Interviewer: How does a binder hold a site that combines an exposed strand edge, a greasy patch and a scattering of acidic side chains? That is the problem posed by this PqqD family protein from Actinomycetes, and our binder is a nanobody.

The target sequence is: MYSLSKAITWNDVDDGAVILVHGTGEYLHIDSATCYAVQRLVNGSTLSQLIDELSKRYQEVTPEQLYSDYEDVLRILVGKGILEELQ

The starting nanobody is: QVQLQESGGGLVQAGGSLRLSCAASRSISDKFNLNWYRQPPGMQRELVATIFLDRILSYADSVKGRFTISRDRARNTVYLQMNSLKPEDTGVYYCNAAKNYYDEDDVEDYWGQGTQVTVSS

Predicted starting complex, target first:
């Protein structure tokens, strides 16, 4: 599953979050939908469980497209050192 | 195939502002990251700001709180709003559209020709 890296600073803002990555000094802004996804995944939901929930909310997007989109987002956050993928 | 063209560079005094524009010849898929790079005199090109998947905005530490990347989908244009400019921000600024991951590597990155930004003290 996922955990939040300890090498970042996370600050909630009105439309998402601002993240400082300590090793690179990089600053990111992520939107509210991404913040929600991260919260669910770091609290033990699987990606499949998250997509099942989101599919009820976004009826004009297939579950397969949602899965692909969020998989891409997670790949970016792992690559940036914001999330760590656990076994 | 996408053509990218930057504009909006110029000479500005320290503390001033510029807005760079990057016009794309056609709509760019959300599978591309949209980037601004800069090349300071005598230095390697460095990443300044990115829009990932239309959701995640990323900035180099050196431009934190001063630069804002944004996008106007209707105009196929990416912007870099640069405020509180410093002499250290001097360089050639490039627009770039790049794939998120290498497993789709049959499609090359797209680059603009660059626009000069000069910040005087």
């Amino acid at each position: 599953m996922y955990s939040l890296s300890k090498a970042i600073t996370w600050n909630d803002v009105d439309d998402g979050a601002v993240i400082l990555v300590h090793g690179t000094g990089e600053y990111l802004h992520i939107d509210s939908a991404t913040c929600y996804a991260v919260q669910r995944l770091v609290n033990g939901s699987t990606l499949s469980q998250l997509i099942d929930e989101l599919s009820k909310r976004y009826q004009e997007v297939t579950p397969e497209q949602l899965y692909s989109d969020y998989e891409d987002v997670l790949r970016i956050l792992v690559g940036k050192g914001i999330l760590e993928e656990l076994q | 195939q996408v053509q990218l063209q930057e504009s909006g560079g110029g000479l500005v005094q320290a503390g001033g502002s510029l807005r760079l524009s990057c016009a794309a010849s056609r709509s760019i898929s959300d599978k591309f990251n949209l980037n601004w790079y800069r090349q300071p005199p005598g230095m390697q090109r460095e990443l300044v700001a990115t829009i990932f998947l239309d959701r995640i905005l990323s900035y180099a530490d050196s431009v934190k709180g001063r630069f804002t990347i944004s996008r106007d989908r209707a105009r196929n244009t990416v912007y870099l709003q640069m405020n509180s400019l410093k002499p250290e921000d001097t360089g050639v600024y490039y627009c770039n559209a790049a794939k998120n991951y290498y497993d789709e590597d049959d499609v090359e990155d797209y680059w603009g020709q660059g626009t000069q930004v000069t910040v005087s003290s």

Designer: Every structure and binding effect here comes from computation, not measurement. Numbering is sequential along each chain, with no antibody scheme.

Most starting contacts come from the binder's second recognition loop, CDR2. Its Arg55, Leu57 and Tyr59 form backbone hydrogen bonds with target Asp31, His29 and Tyr27, while its Phe52, Leu53 and Ile56 lie against a target helix.

Interviewer: Tyrosine in place of binder Phe52: good idea or bad idea for binding?

Designer: Bad idea; predicted binding drops sharply. Phe52 rests against target Ile76 and Lys80, and the mutant has no reliable bound position. Tyrosine adds only a hydroxyl, so perhaps that group lacks room or a hydrogen-bonding partner.

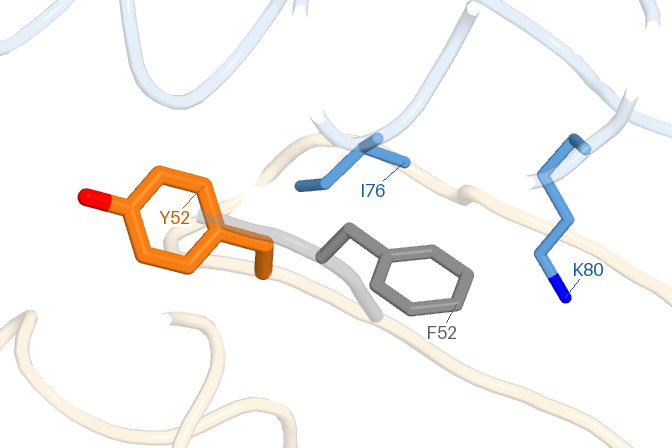
Tyrosine in place of Phe52, overlaid on the earlier pose, with the old side chain gray, the new one orange, and target Ile76 and Lys80 blue. The close-ups each come from a single predicted structure, whose polar contacts are dashed; a bond that most other predictions lack is treated as absent in the text.

Interviewer: What's the likely effect of tyrosine in place of binder Asp30?

Designer: Likely a large loss in binding. Asp30, in CDR1, has no lasting contact with the target, and the mutant cannot be placed with confidence, so the contacts leave this unexplained.

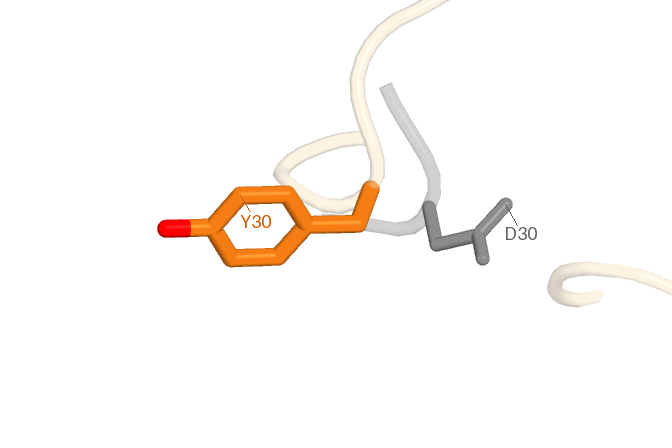
Tyrosine in place of Asp30, overlaid on the earlier pose, with no target residue near enough to draw.

Interviewer: Asparagine in place of binder Leu57, with valine in place of Tyr59: gain, loss, or wash?

Designer: A heavy predicted loss. Both original residues pair with the target strand, and Leu57 also leans on target His29. The mutant's placement is uncertain. Side chains may help support that backbone pairing, but either substitution could be responsible.

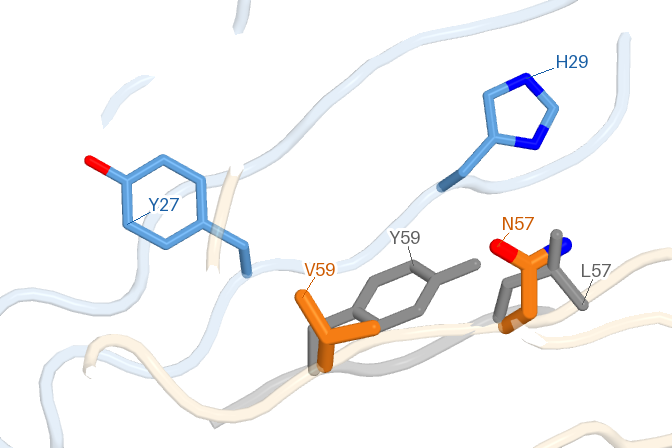
Asparagine in place of Leu57 and valine in place of Tyr59, overlaid on the earlier pose beside target Tyr27 and His29.

Interviewer: With isoleucine in place of binder Phe52 and histidine in place of Ser58, should we expect improvement?

Designer: No, expect a steep decline. Ser58 hydrogen-bonds to target Glu26 and sits against Leu28, where histidine may be too bulky. Isoleucine also replaces the flat ring on the target helix with a branched shape. No convincing complex emerges to show which matters.

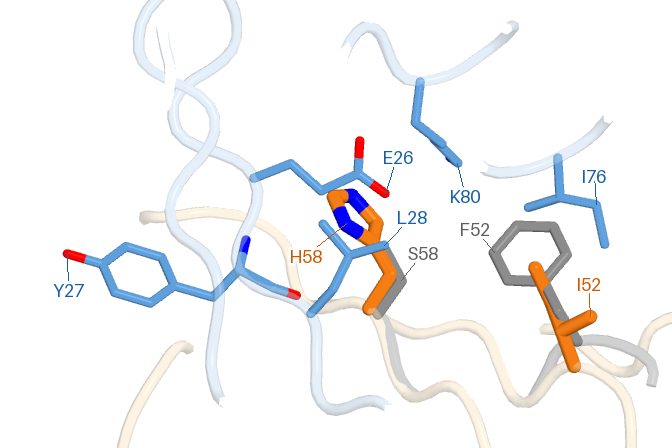
Isoleucine in place of Phe52 and histidine in place of Ser58, overlaid on the earlier pose beside target Glu26, Tyr27, Leu28, Ile76 and Lys80.

Interviewer: Does phenylalanine in place of binder Tyr59, with tyrosine in place of Asn100, reduce affinity?

Designer: No, predicted affinity stays about as it is. Phe59 keeps the backbone bond to target Tyr27, suggesting that the lost hydroxyl is dispensable. Position 100, in CDR3, has no stable target contact either way. The starting design remains the running best.

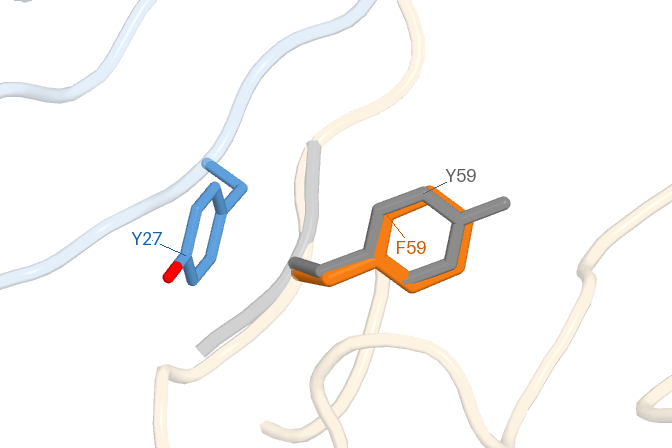
Phenylalanine in place of Tyr59, beside target Tyr27.

Interviewer: Assume tryptophan in place of binder Phe52 and glutamate in place of Asn100. Is binding predicted to drop?

Designer: Yes, it's predicted to drop, though less severely than in the earlier losses. The bound arrangement becomes doubtful. Tryptophan might crowd target Ile76 and Lys80, where phenylalanine fits, or glutamate's charge might suit this acidic site poorly.

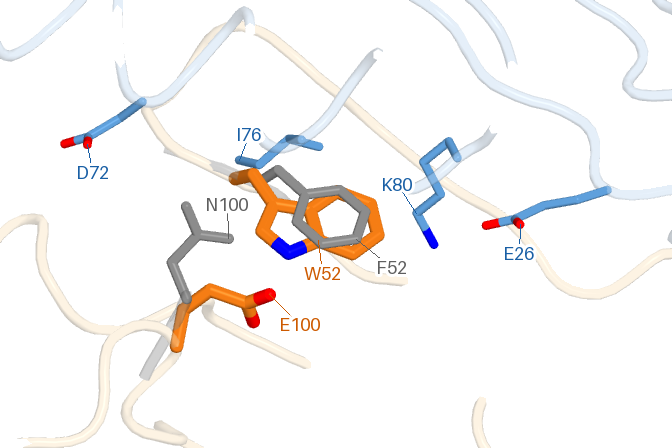
Tryptophan in place of Phe52 and glutamate in place of Asn100, with target Glu26, Asp72, Ile76 and Lys80.

Interviewer: Is valine in place of binder Ile56 a good idea or a bad one?

Designer: A bad one; modelled binding falls a long way. Ile56 reaches target Ile30 on the strand and Leu77 on the helix. The mutant has no dependable pose, but valine, one carbon smaller, plausibly underfills the space between them.

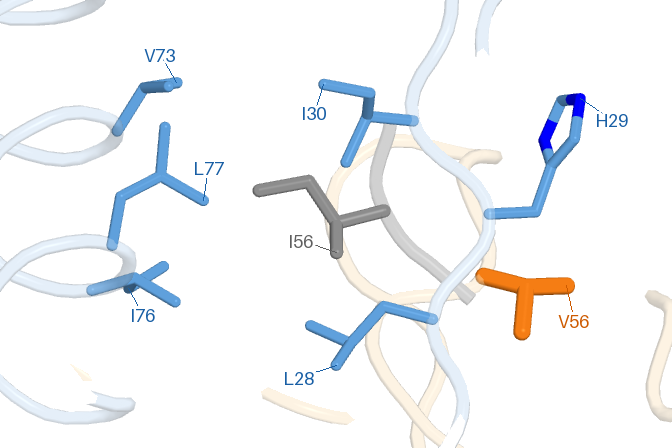
Valine in place of Ile56, overlaid on the earlier pose among target Leu28, His29, Ile30, Val73, Ile76 and Leu77.

Interviewer: What is aspartate in place of binder Ser29 likely to do?

Designer: A major loss of binding is expected. Ser29 has no regular partner on the target, and the mutant's position is unresolved, so contacts give no answer. Charge repulsion or a change in CDR1's shape would be guesses.

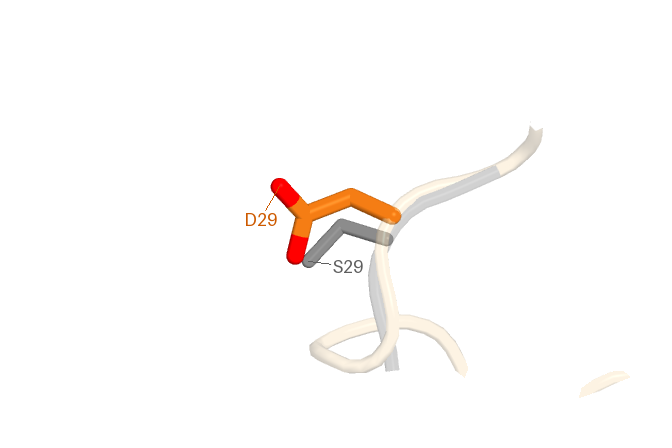
Aspartate in place of Ser29, overlaid on the earlier pose, with no target residue close enough to show.

Interviewer: A quick check on alanine in place of binder Leu53: gain, loss, or wash?

Designer: Loss, and a large one by prediction. Leu53 covers target Asp72, Val73 and Ile76, whereas the mutant finds no clear seat. Alanine's methyl group is probably too short to bury that helix surface.

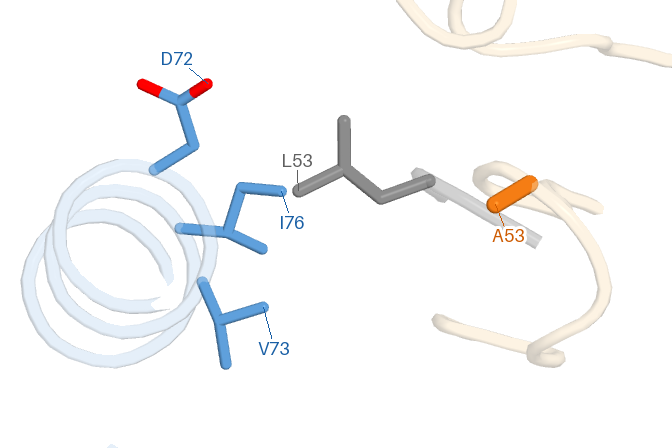
Alanine in place of Leu53, overlaid on the earlier pose beside target Asp72, Val73 and Ile76.

Interviewer: If we introduce proline in place of binder Tyr102, should the binder improve?

Designer: Yes, improvement is expected, and this mutant becomes the running best. Neither residue holds a steady contact with the target, so there is no direct explanation. Proline restricts the backbone and may favor a useful CDR3 shape.

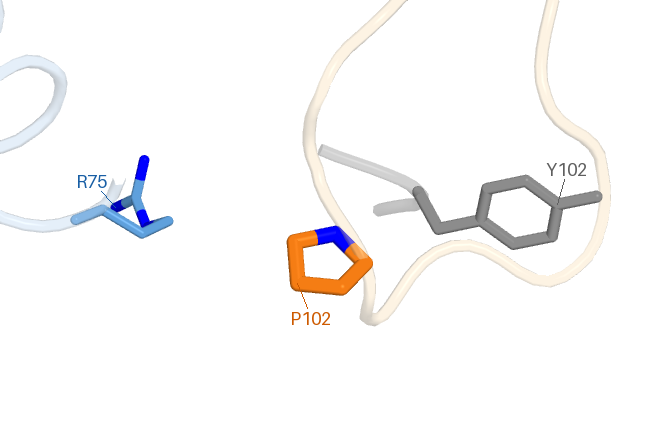
Proline in place of Tyr102, with target Arg75.

Interviewer: With Pro102 carried forward, does tyrosine in place of binder Phe52 reduce affinity?

Designer: Yes, it greatly reduces predicted affinity. Phenylalanine's fit against target Ile76 and Lys80 again gives way to an uncertain complex. The same result in both backgrounds strengthens the inference that the hydroxyl is unwelcome.

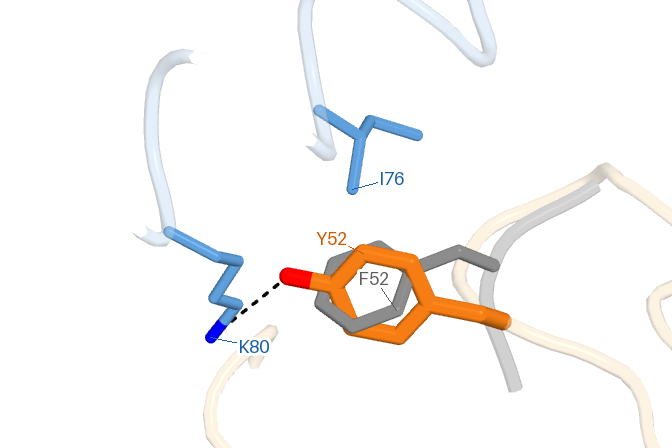
Tyrosine in place of Phe52, beside target Ile76 and Lys80.

Interviewer: Suppose the binder has tyrosine in place of both Asp30 and Phe52. Is binding predicted to drop?

Designer: Yes, it's predicted to drop steeply. Asp30 has no consistent contact to lose, while Phe52 lies on the target helix, and the mutant has no trustworthy placement. Each substitution is unfavorable alone, and pairing them brings no rescue.

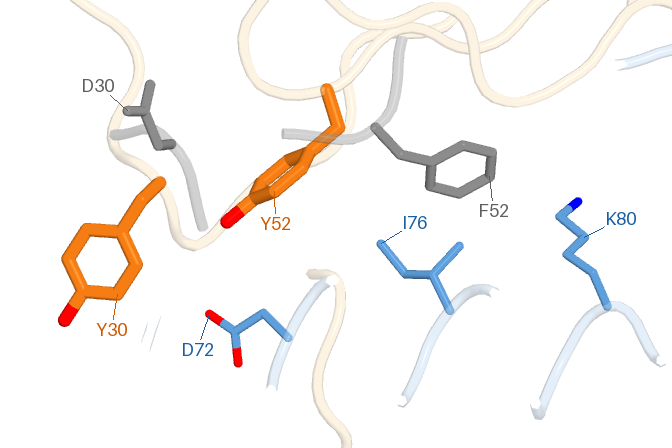
Tyrosine in place of both Asp30 and Phe52, overlaid on the earlier pose with target Asp72, Ile76 and Lys80.

Interviewer: Aspartate in place of binder Leu53: good idea or bad?

Designer: Bad; computed binding is far weaker. No clear pose emerges, but leucine's old spot would put a carboxylate against nonpolar target Val73 and Ile76 and beside negative Asp72. Together with the alanine result, this suggests a need for hydrophobic bulk.

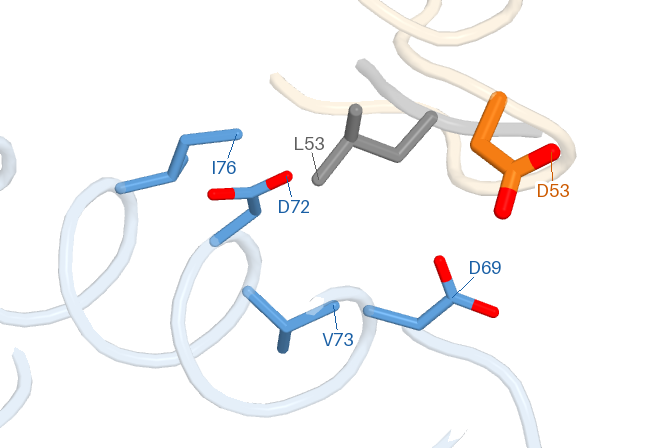
Aspartate in place of Leu53, overlaid on the earlier pose beside target Asp69, Asp72, Val73 and Ile76.

Interviewer: What's the likely effect of asparagine in place of binder Lys31, plus alanine in place of Ser58?

Designer: A large predicted loss. Lys31 forms a salt bridge with target Asp72 in the starting design but has no firm contact in the running best. Alanine cannot make serine's hydrogen bond to target Glu26. That may matter, though with paired substitutions and an unsettled pose, the cause stays open.

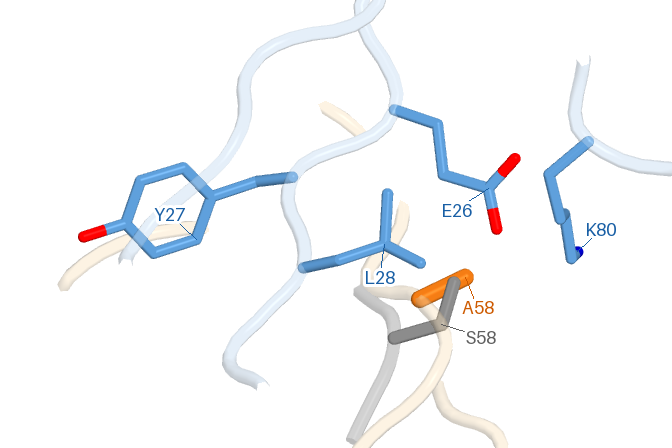
Alanine in place of Ser58, overlaid on the earlier pose with target Glu26, Tyr27, Leu28 and Lys80.

Interviewer: Glutamine in place of binder Phe52, and leucine in place of Ser58: gain, loss, or wash?

Designer: Loss, predicted to be severe. Glutamine offers a polar amide where the ring meets target Ile76, and leucine offers nonpolar bulk where serine bonds to target Glu26. Either mismatch could explain why no reliable complex appears.

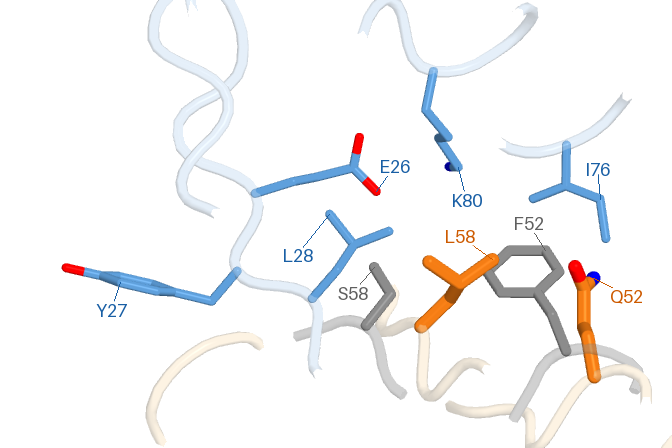
Glutamine in place of Phe52 and leucine in place of Ser58, with target Glu26, Tyr27, Leu28, Ile76 and Lys80.

Interviewer: Should we expect improvement from tyrosine in place of binder Asp30, together with aspartate in place of Tyr101?

Designer: Yes, a large improvement is expected, and both join Pro102 in the running best. Where Asp30 has no steady partner, Tyr30 hydrogen-bonds to target Gln65 and Asp69 and lies against the latter. Binder Lys31 gains a salt bridge to that same Asp69, while position 101 gives up its contact with target Asp72.

Tyr30 alone is unfavorable in the starting design, so it cannot simply take the credit. Perhaps the CDR3 substitutions let CDR1 settle against the target helix.

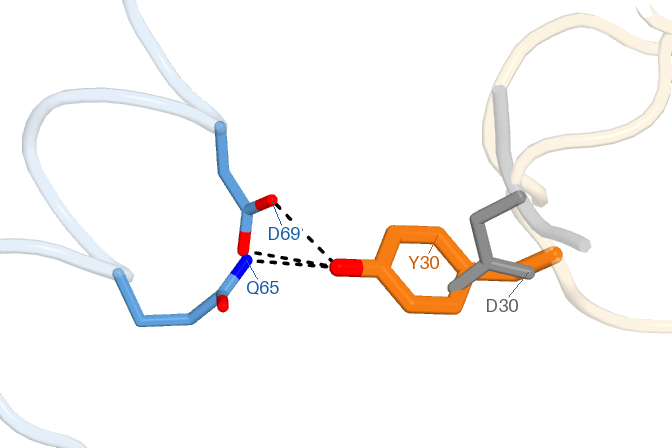
Tyrosine in place of Asp30, beside target Gln65 and Asp69.

Interviewer: Does methionine in place of binder Phe52, with phenylalanine in place of Leu57, reduce affinity?

Designer: No, modelled affinity is about unchanged, and neither is carried forward. Met52 still meets target Ile76 and Lys80, and Phe57 keeps both the backbone bond and the packing with target His29. Binder Arg55 and Ile56 pick up contacts with target Val73 and Ile76, respectively. Flexible, nonpolar methionine may adapt to phenylalanine's space, at least in this background.

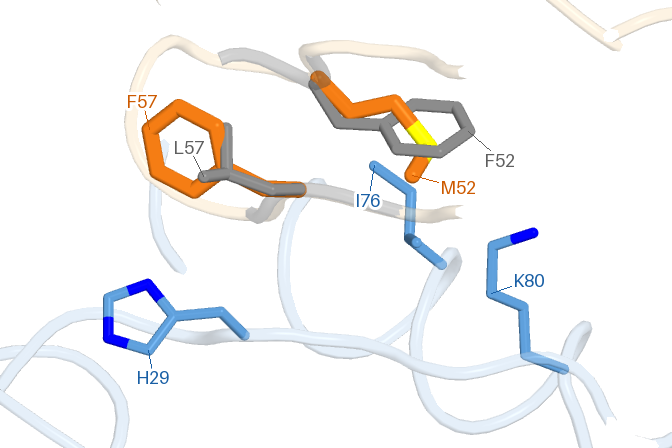
Methionine in place of Phe52 and phenylalanine in place of Leu57, with target His29, Ile76 and Lys80.

Interviewer: Assume asparagine in place of binder Arg55 and tyrosine in place of Leu57. Is binding predicted to drop?

Designer: Yes, it's predicted to fall sharply. Arg55 lies along target Asp31, pairs with its backbone and hydrogen-bonds to target Tyr70. Asparagine lacks that reach and charge, while tyrosine may fit target His29 less well than leucine does. The mutant's geometry is uncertain, and these effects cannot be separated.

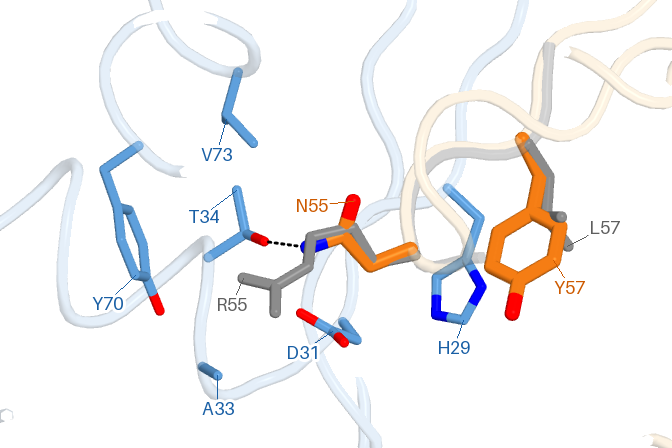
Asparagine in place of Arg55 and tyrosine in place of Leu57, with target His29, Asp31, Ala33, Thr34, Tyr70 and Val73.

Interviewer: Which design comes out best overall?

Designer: The one with tyrosine in place of Asp30, aspartate in place of Tyr101 and proline in place of Tyr102. It is predicted to bind far better than the start, with a confidently modelled interface.

Its sequence is: QVQLQESGGGLVQAGGSLRLSCAASRSISYKFNLNWYRQPPGMQRELVATIFLDRILSYADSVKGRFTISRDRARNTVYLQMNSLKPEDTGVYYCNAAKNDPDEDDVEDYWGQGTQVTVSS

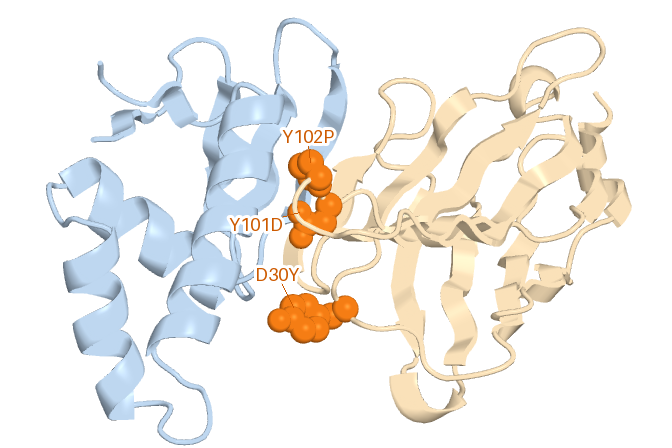
The final complex, with the target pale blue, the binder pale orange and the side chains that differ from the start as orange spheres.

Interviewer: So what does this target want from a binder?

Designer: The predictions favor backbone pairing through binder positions 55, 57 and 59, beside closely fitted hydrophobic side chains: Phe52, Leu53 and Ile56. They also favor keeping long, positive Arg55 near target Asp31 and Tyr70, and small, polar Ser58 near target Glu26, though that evidence comes from paired substitutions. Methionine at binder position 52 and phenylalanine at 57 or 59 appear tolerated in the combinations tried.

At the target helix, the favored arrangement has binder Tyr30 hydrogen-bonding to Gln65 and Asp69, and binder Lys31 pairing with Asp69 and Asp72. It comes with Asp101 and Pro102 in CDR3, so those substitutions are best kept together with Tyr30.

The predictions argue against shrinking binder Leu53 or Ile56, putting aspartate at 29 or 53, or adding a hydroxyl to Phe52. They also caution against treating loop residues without contacts as free to change, since those can move predicted binding in either direction.